Student: The target is a response regulatory domain-containing protein: MKVLIVQHDQTLARLWGRHLKSRGAEVRVASGQEAATRVMLEEQIDVIVLDLMLAEGSALAVADFASYRQPHCRVVFVTDTAVFSDGSIFRHCGNACAYLPSATAPADLVAMVEHYGAHCAP

The starting binder is a nanobody, numbered sequentially rather than by an antibody scheme: QVQLVESGGGLVQAGGSLRLSCAASGFTIKFALVYWYRQAPGKEREWVAAIHVLVGATEYADSVKGRFTISRDNAKNTVYLQMNSLKPEDTAVYYCYVVDFGEYWGQGTQVTVSA

How does it sit?

Tutor: All the structures and outcomes here come from computed models, not measurements. In the binder's CDR1, F31 lies against the target's helical A111, M112 and H115, L33 against F90, A98 and Y99, and Y35 against D86 and G87. From CDR2, H52 meets target L100 and M112, and L54 meets D108 and M112. In CDR3, V99 touches target F90, while D100 and F101 engage H115 and Y116. Framework Y37 and W47 reach target D86.

Student: What happens with F31I and L54F?

Tutor: Predicted affinity is far lower. Both original side chains rest on the target helix around M112, and the mutant cannot be placed reliably. Reshaping both may spoil that fit, but there are no new contacts to check.

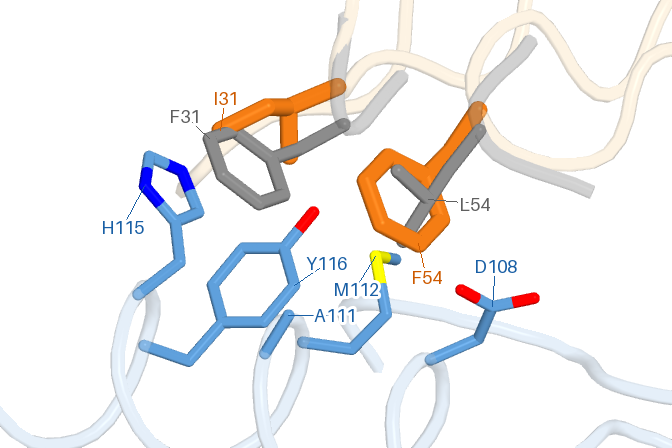
F31I and L54F near target D108, M112 and H115, with old side chains gray, new ones orange and target residues blue. Each close-up shows one of several predicted models, with close polar atoms joined by dashes; the description keeps to bonds found in a majority of the models.

Student: And L33Q with A57S?

Tutor: A predicted gain, so this becomes the parent sequence. Q33 keeps leucine's packing on target F90, A98 and Y99, and its amide adds a hydrogen bond to the Y99 backbone. Binder position 57 only grazes target P101 either way, so the bond is the likelier cause, though not isolated.

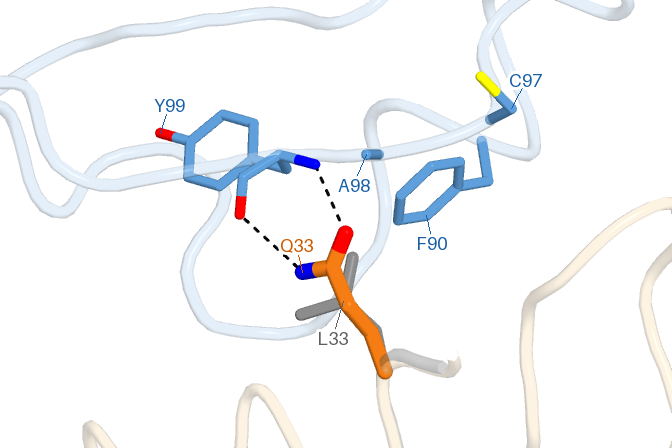
L33Q beside target F90, A98 and Y99.

Student: What about S57W and F101Y?

Tutor: The modelled interaction gets weaker. W57 gains packing on target Y99 and P101, and Y101 bonds to the backbone of target H115 and Y116 but leaves R74. Binder Q33 also loses its packing on Y99, and E59 its bond to target S85, perhaps outweighing the additions.

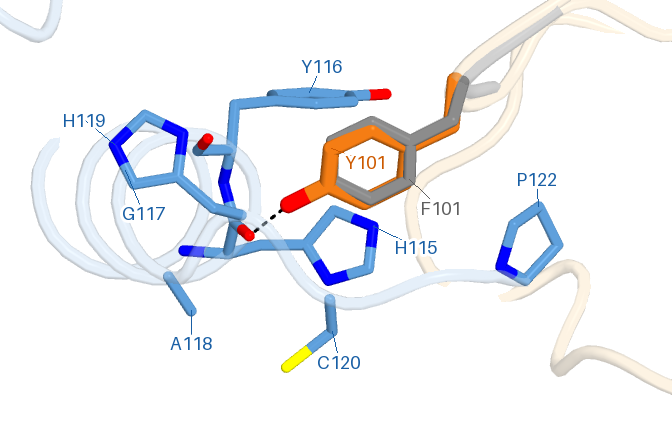
F101Y beside target H115, Y116 and H119.

Student: How do H52N and D100S fare?

Tutor: Predicted affinity is higher, and both join the parent sequence. N52 keeps target L100 but loses histidine's contacts with Y99, and S100 bonds to target Y116 but no longer H115. The benefit may be indirect: binder F31 now packs on Y116, S57 settles against target P101, and the F101 backbone bonds to target R74.

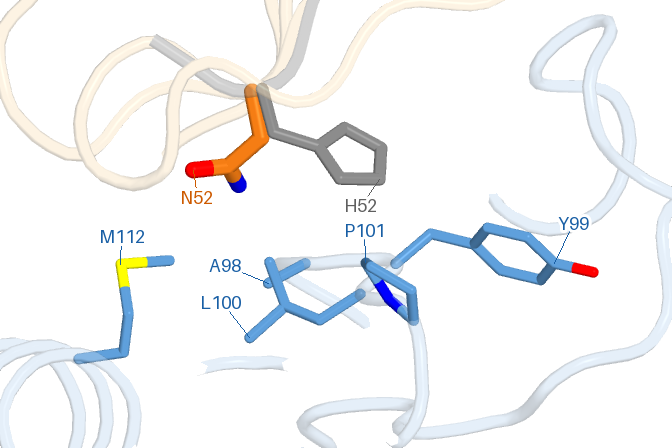
H52N among target Y99, L100 and M112.

Student: What do V55A and F101L do?

Tutor: They bring a predicted loss. Alanine gives up valine's hold on target L100 and T104. L101 shifts toward target N95, A96 and C97, leaving H115 and A121 and losing the bond to R74. A new backbone bond with A96 apparently does not compensate.

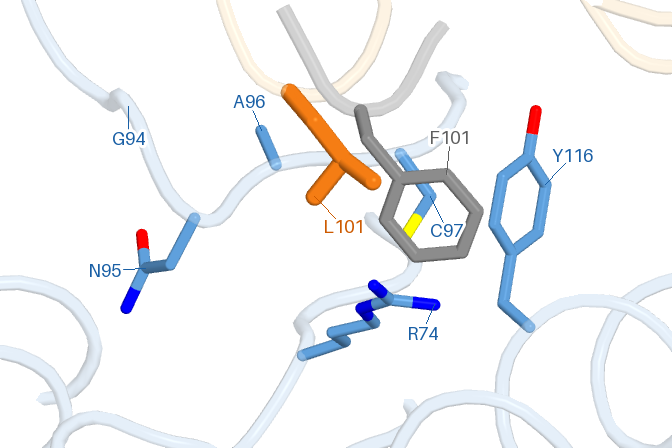
F101L near target R74, A96 and Y116, with the old binder laid onto the new pose.

Student: And V55A with S57Y?

Tutor: That mutant is far inferior by the score. The parent sequence covers target L100, T104 and P101 from these positions, whereas neither new residue keeps a lasting contact. Alanine may be too short, and tyrosine awkward to seat.

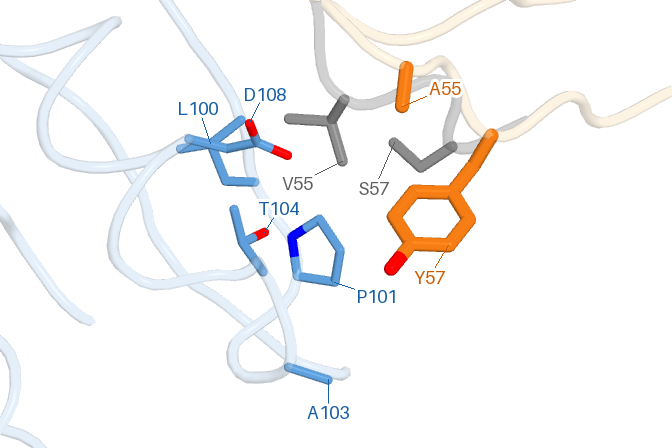
V55A and S57Y near target L100, P101 and T104.

Student: What about S100D with F101L?

Tutor: The pair is predicted to destabilize the complex. Aspartate regains the bond to target H115, but leucine touches just Y116 and H119, dropping R74, H115 and A121. Binder F31 also leaves Y116. Both F101L mutants suggest that the ring spans this patch better.

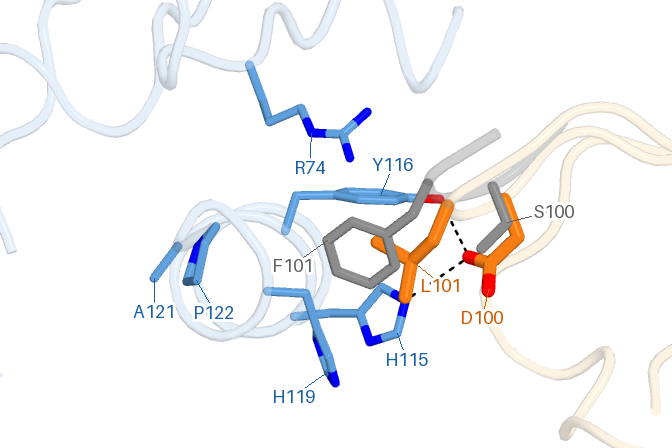
S100D and F101L near target R74, H115 and Y116.

Student: And S100D with V99N?

Tutor: Predicted affinity is lower. N99 trades valine's nonpolar packing on target F90 and C97 for a bond to the G94 backbone. D100 bonds to target H115 again, but binder F31 loses M112 and Y116, and Q33 loses F90. The added bonds seem not to repay the lost packing.

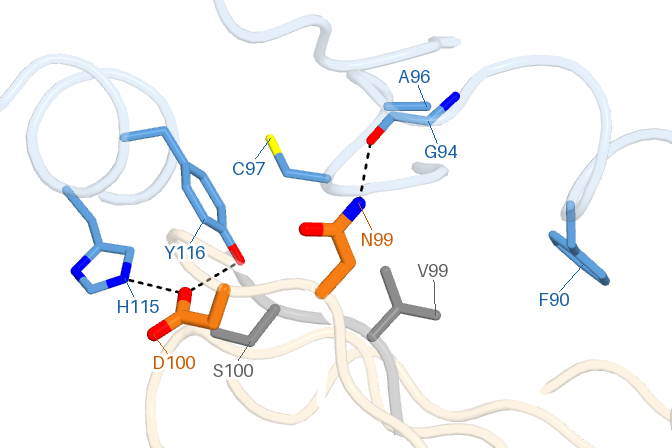
V99N and S100D near target F90, G94, H115 and Y116.

Student: How about L54Y and V99D?

Tutor: A large predicted loss. Y54 adds target A111 to leucine's D108 and M112, while D99 keeps target F90 but loses C97, and binder F101 loses its bond to R74. A negative charge against F90 is plausibly costly, though tyrosine's bulk may contribute.

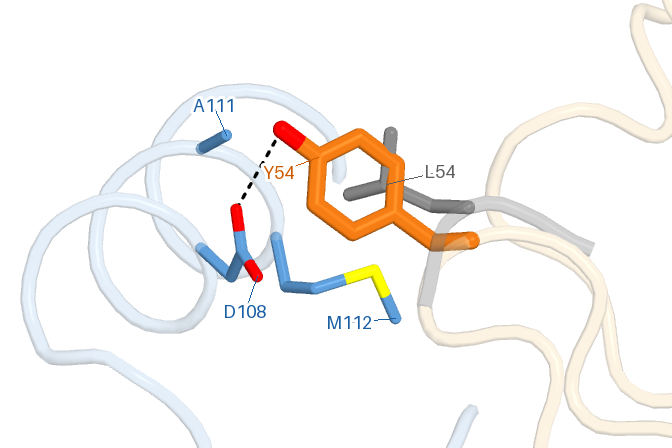
L54Y beside target D108, A111 and M112.

Student: What comes of F31V and L54G?

Tutor: Predicted affinity falls steeply, and no dependable arrangement emerges. In the parent sequence, F31 covers target A111, M112, H115 and Y116, and L54 covers D108 and M112. Shrinking both presumably strips much of the hydrophobic cover from that helix.

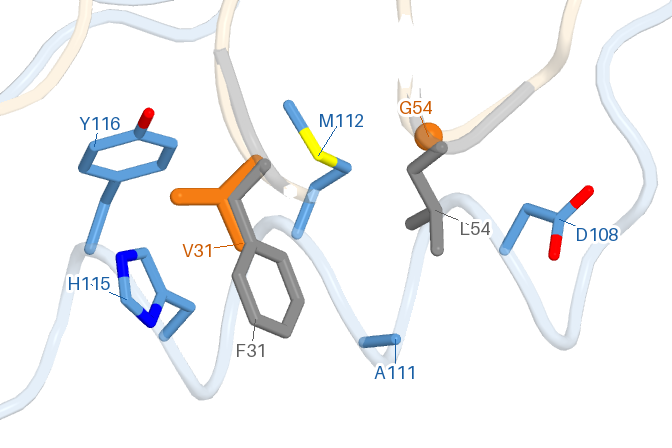
F31V and L54G laid onto the earlier design's pose, near target D108, M112 and Y116.

Student: And V55Q with S100R?

Tutor: The modelled interaction gets much weaker. Q55 bonds to target T104 but exchanges L100 for P101. R100 loses serine's bond to target Y116 and only brushes H115. Binder N52 also leaves L100, so uncovering that leucine may be part of the cost.

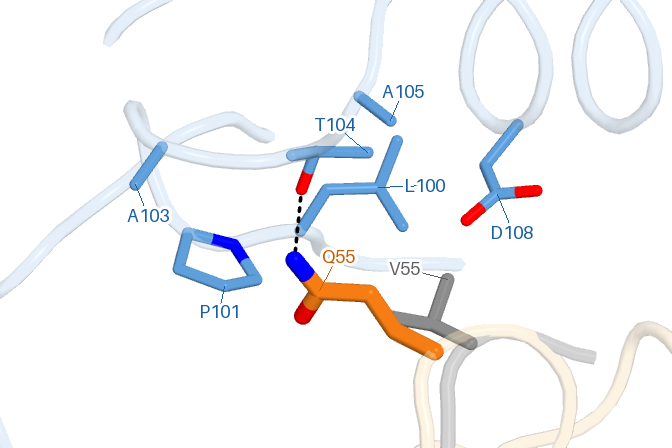
V55Q near target L100, P101 and T104.

Student: What about T58P and V99R?

Tutor: This mutant is superior by the score and becomes the parent sequence. R99 gives up target C97 but keeps F90 and bonds to the backbone of G94 and A96. Arginine suits such a site, since its stalk can lie on a ring while its tip donates to loop carbonyls. Binder position 58 makes no steady contact before or after, so any contribution from proline is unexplained.

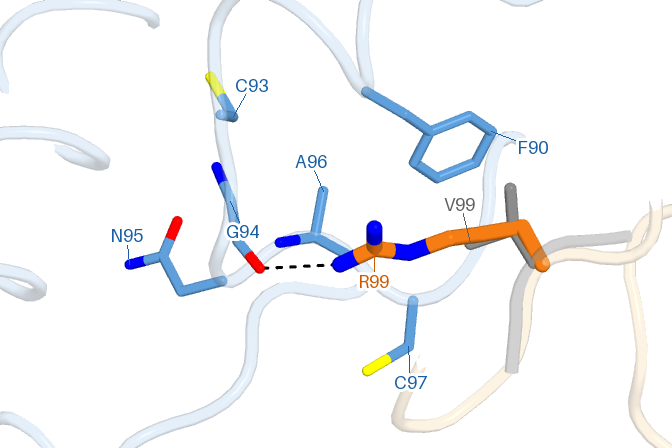
V99R beside target F90, G94 and A96.

Student: How do Q33I and S100D fare?

Tutor: They are predicted to destabilize the complex greatly. Isoleucine cannot make glutamine's bond to the target Y99 backbone, and it loses F90 too. D100 adds bonds to target H115 and Y116, but binder N52 and V55 both come off target L100.

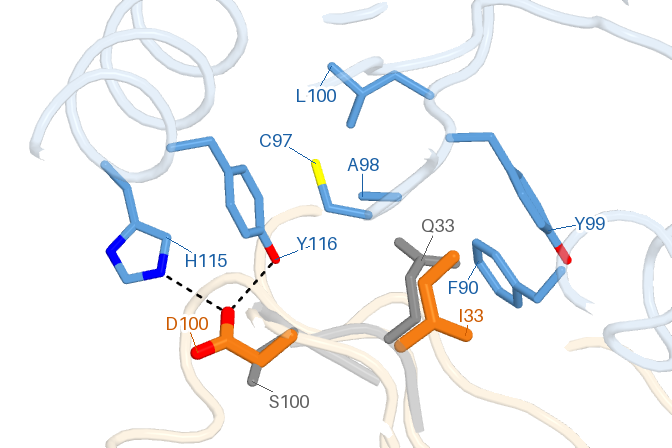
Q33I and S100D near target F90, Y99, H115 and Y116.

Student: And Y35S with Y97M?

Tutor: Predicted affinity is much lower. Y35 lies across target D86, G87 and F90, and serine holds none of them. Binder Y97 only skims F90 and methionine makes no lasting contact, so losing the ring at 35 probably matters more.

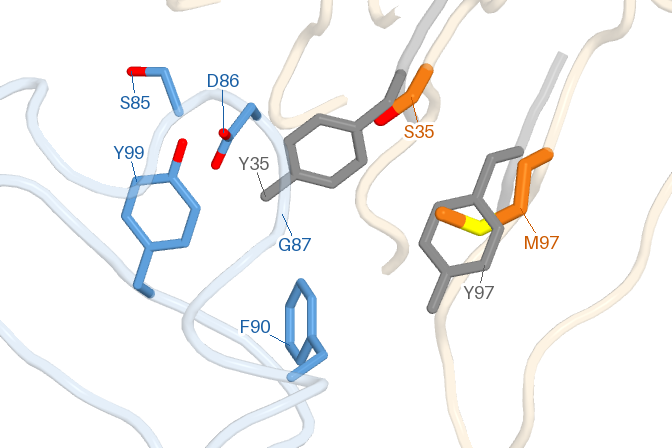
Y35S and Y97M near target D86, G87 and F90.

Student: What do R99N and S100E do?

Tutor: They give a large predicted loss, with no trustworthy placement of the binder. Asparagine likely cannot reach target F90, G94 and A96 together as arginine does, and glutamate brings bulk and charge where serine meets target Y116. Their effects cannot be separated.

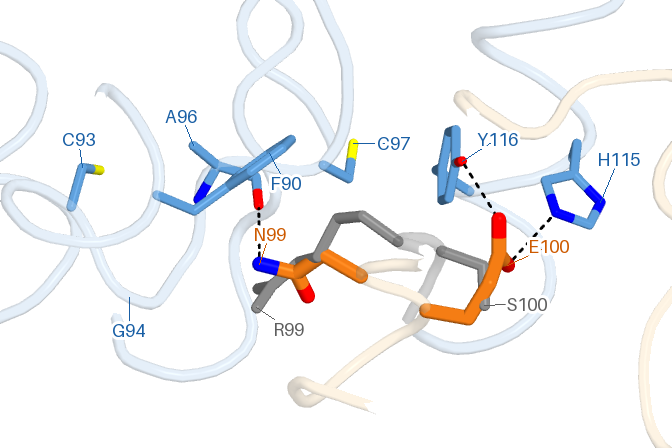
R99N and S100E laid onto the earlier design's pose, near target F90, G94, A96 and Y116.

Student: And S57P with R99Y?

Tutor: The result is far inferior by the score. The new tyrosine keeps target F90 and the G94 bond but misses A96, and proline loses serine's contact with target P101. Binder Q33 also slips off F90 and A98, suggesting a wider disturbance.

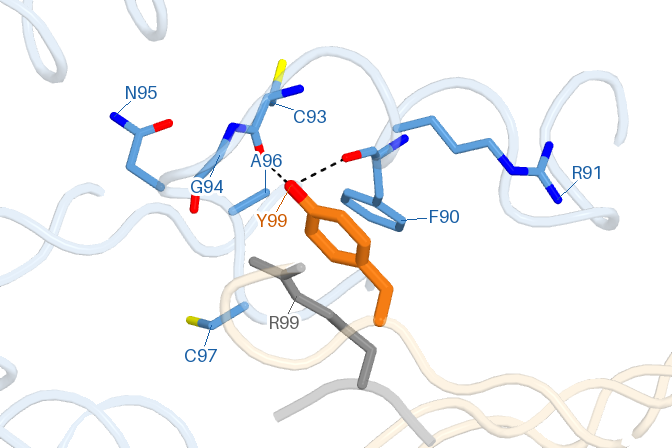
R99Y beside target F90, G94 and A96.

Student: Which design comes out best overall?

Tutor: The one carrying L33Q, H52N, A57S, T58P, V99R and D100S. Its predicted affinity is far higher than the starting design's, and its interface is modelled with confidence: QVQLVESGGGLVQAGGSLRLSCAASGFTIKFAQVYWYRQAPGKEREWVAAINVLVGSPEYADSVKGRFTISRDNAKNTVYLQMNSLKPEDTAVYYCYVRSFGEYWGQGTQVTVSA

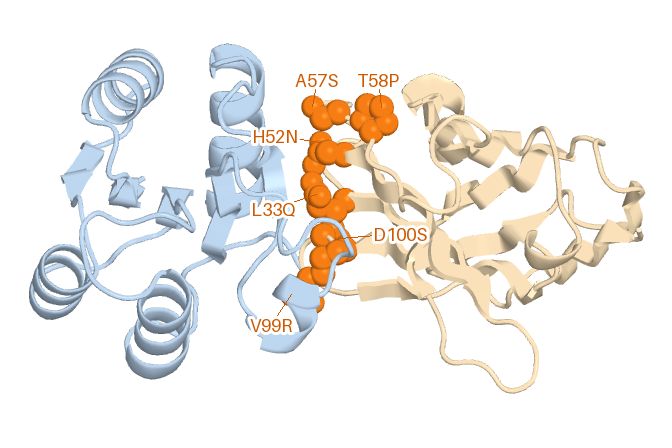
The whole final complex, with the target pale blue, the binder pale orange and side chains that differ from the start as orange spheres.

Student: What does this target want from a binder?

Tutor: The predictions favor broad nonpolar packing, supplemented by hydrogen bonds to the target's backbone. Substitutions come in pairs here, so each position's preference is an inference.

Along the target helix from D108 to Y116, the models favor phenylalanine at binder positions 31 and 101, leucine at 54, and a small neutral serine at 100. Around target F90, they favor tyrosine at 35 and two side chains that both pack and bond: glutamine at 33 for the target's Y99 backbone, and arginine at 99 for its G94 and A96. Over target L100, P101 and T104, the binder's compact N52, V55 and S57 do well.

The things to avoid are shrinking the aromatic anchors, adding bulk at 54 or 57, and putting charge at 100. An extra hydrogen bond is no assurance of a predicted gain, especially when it comes with lost packing on target F90, L100 or the helix.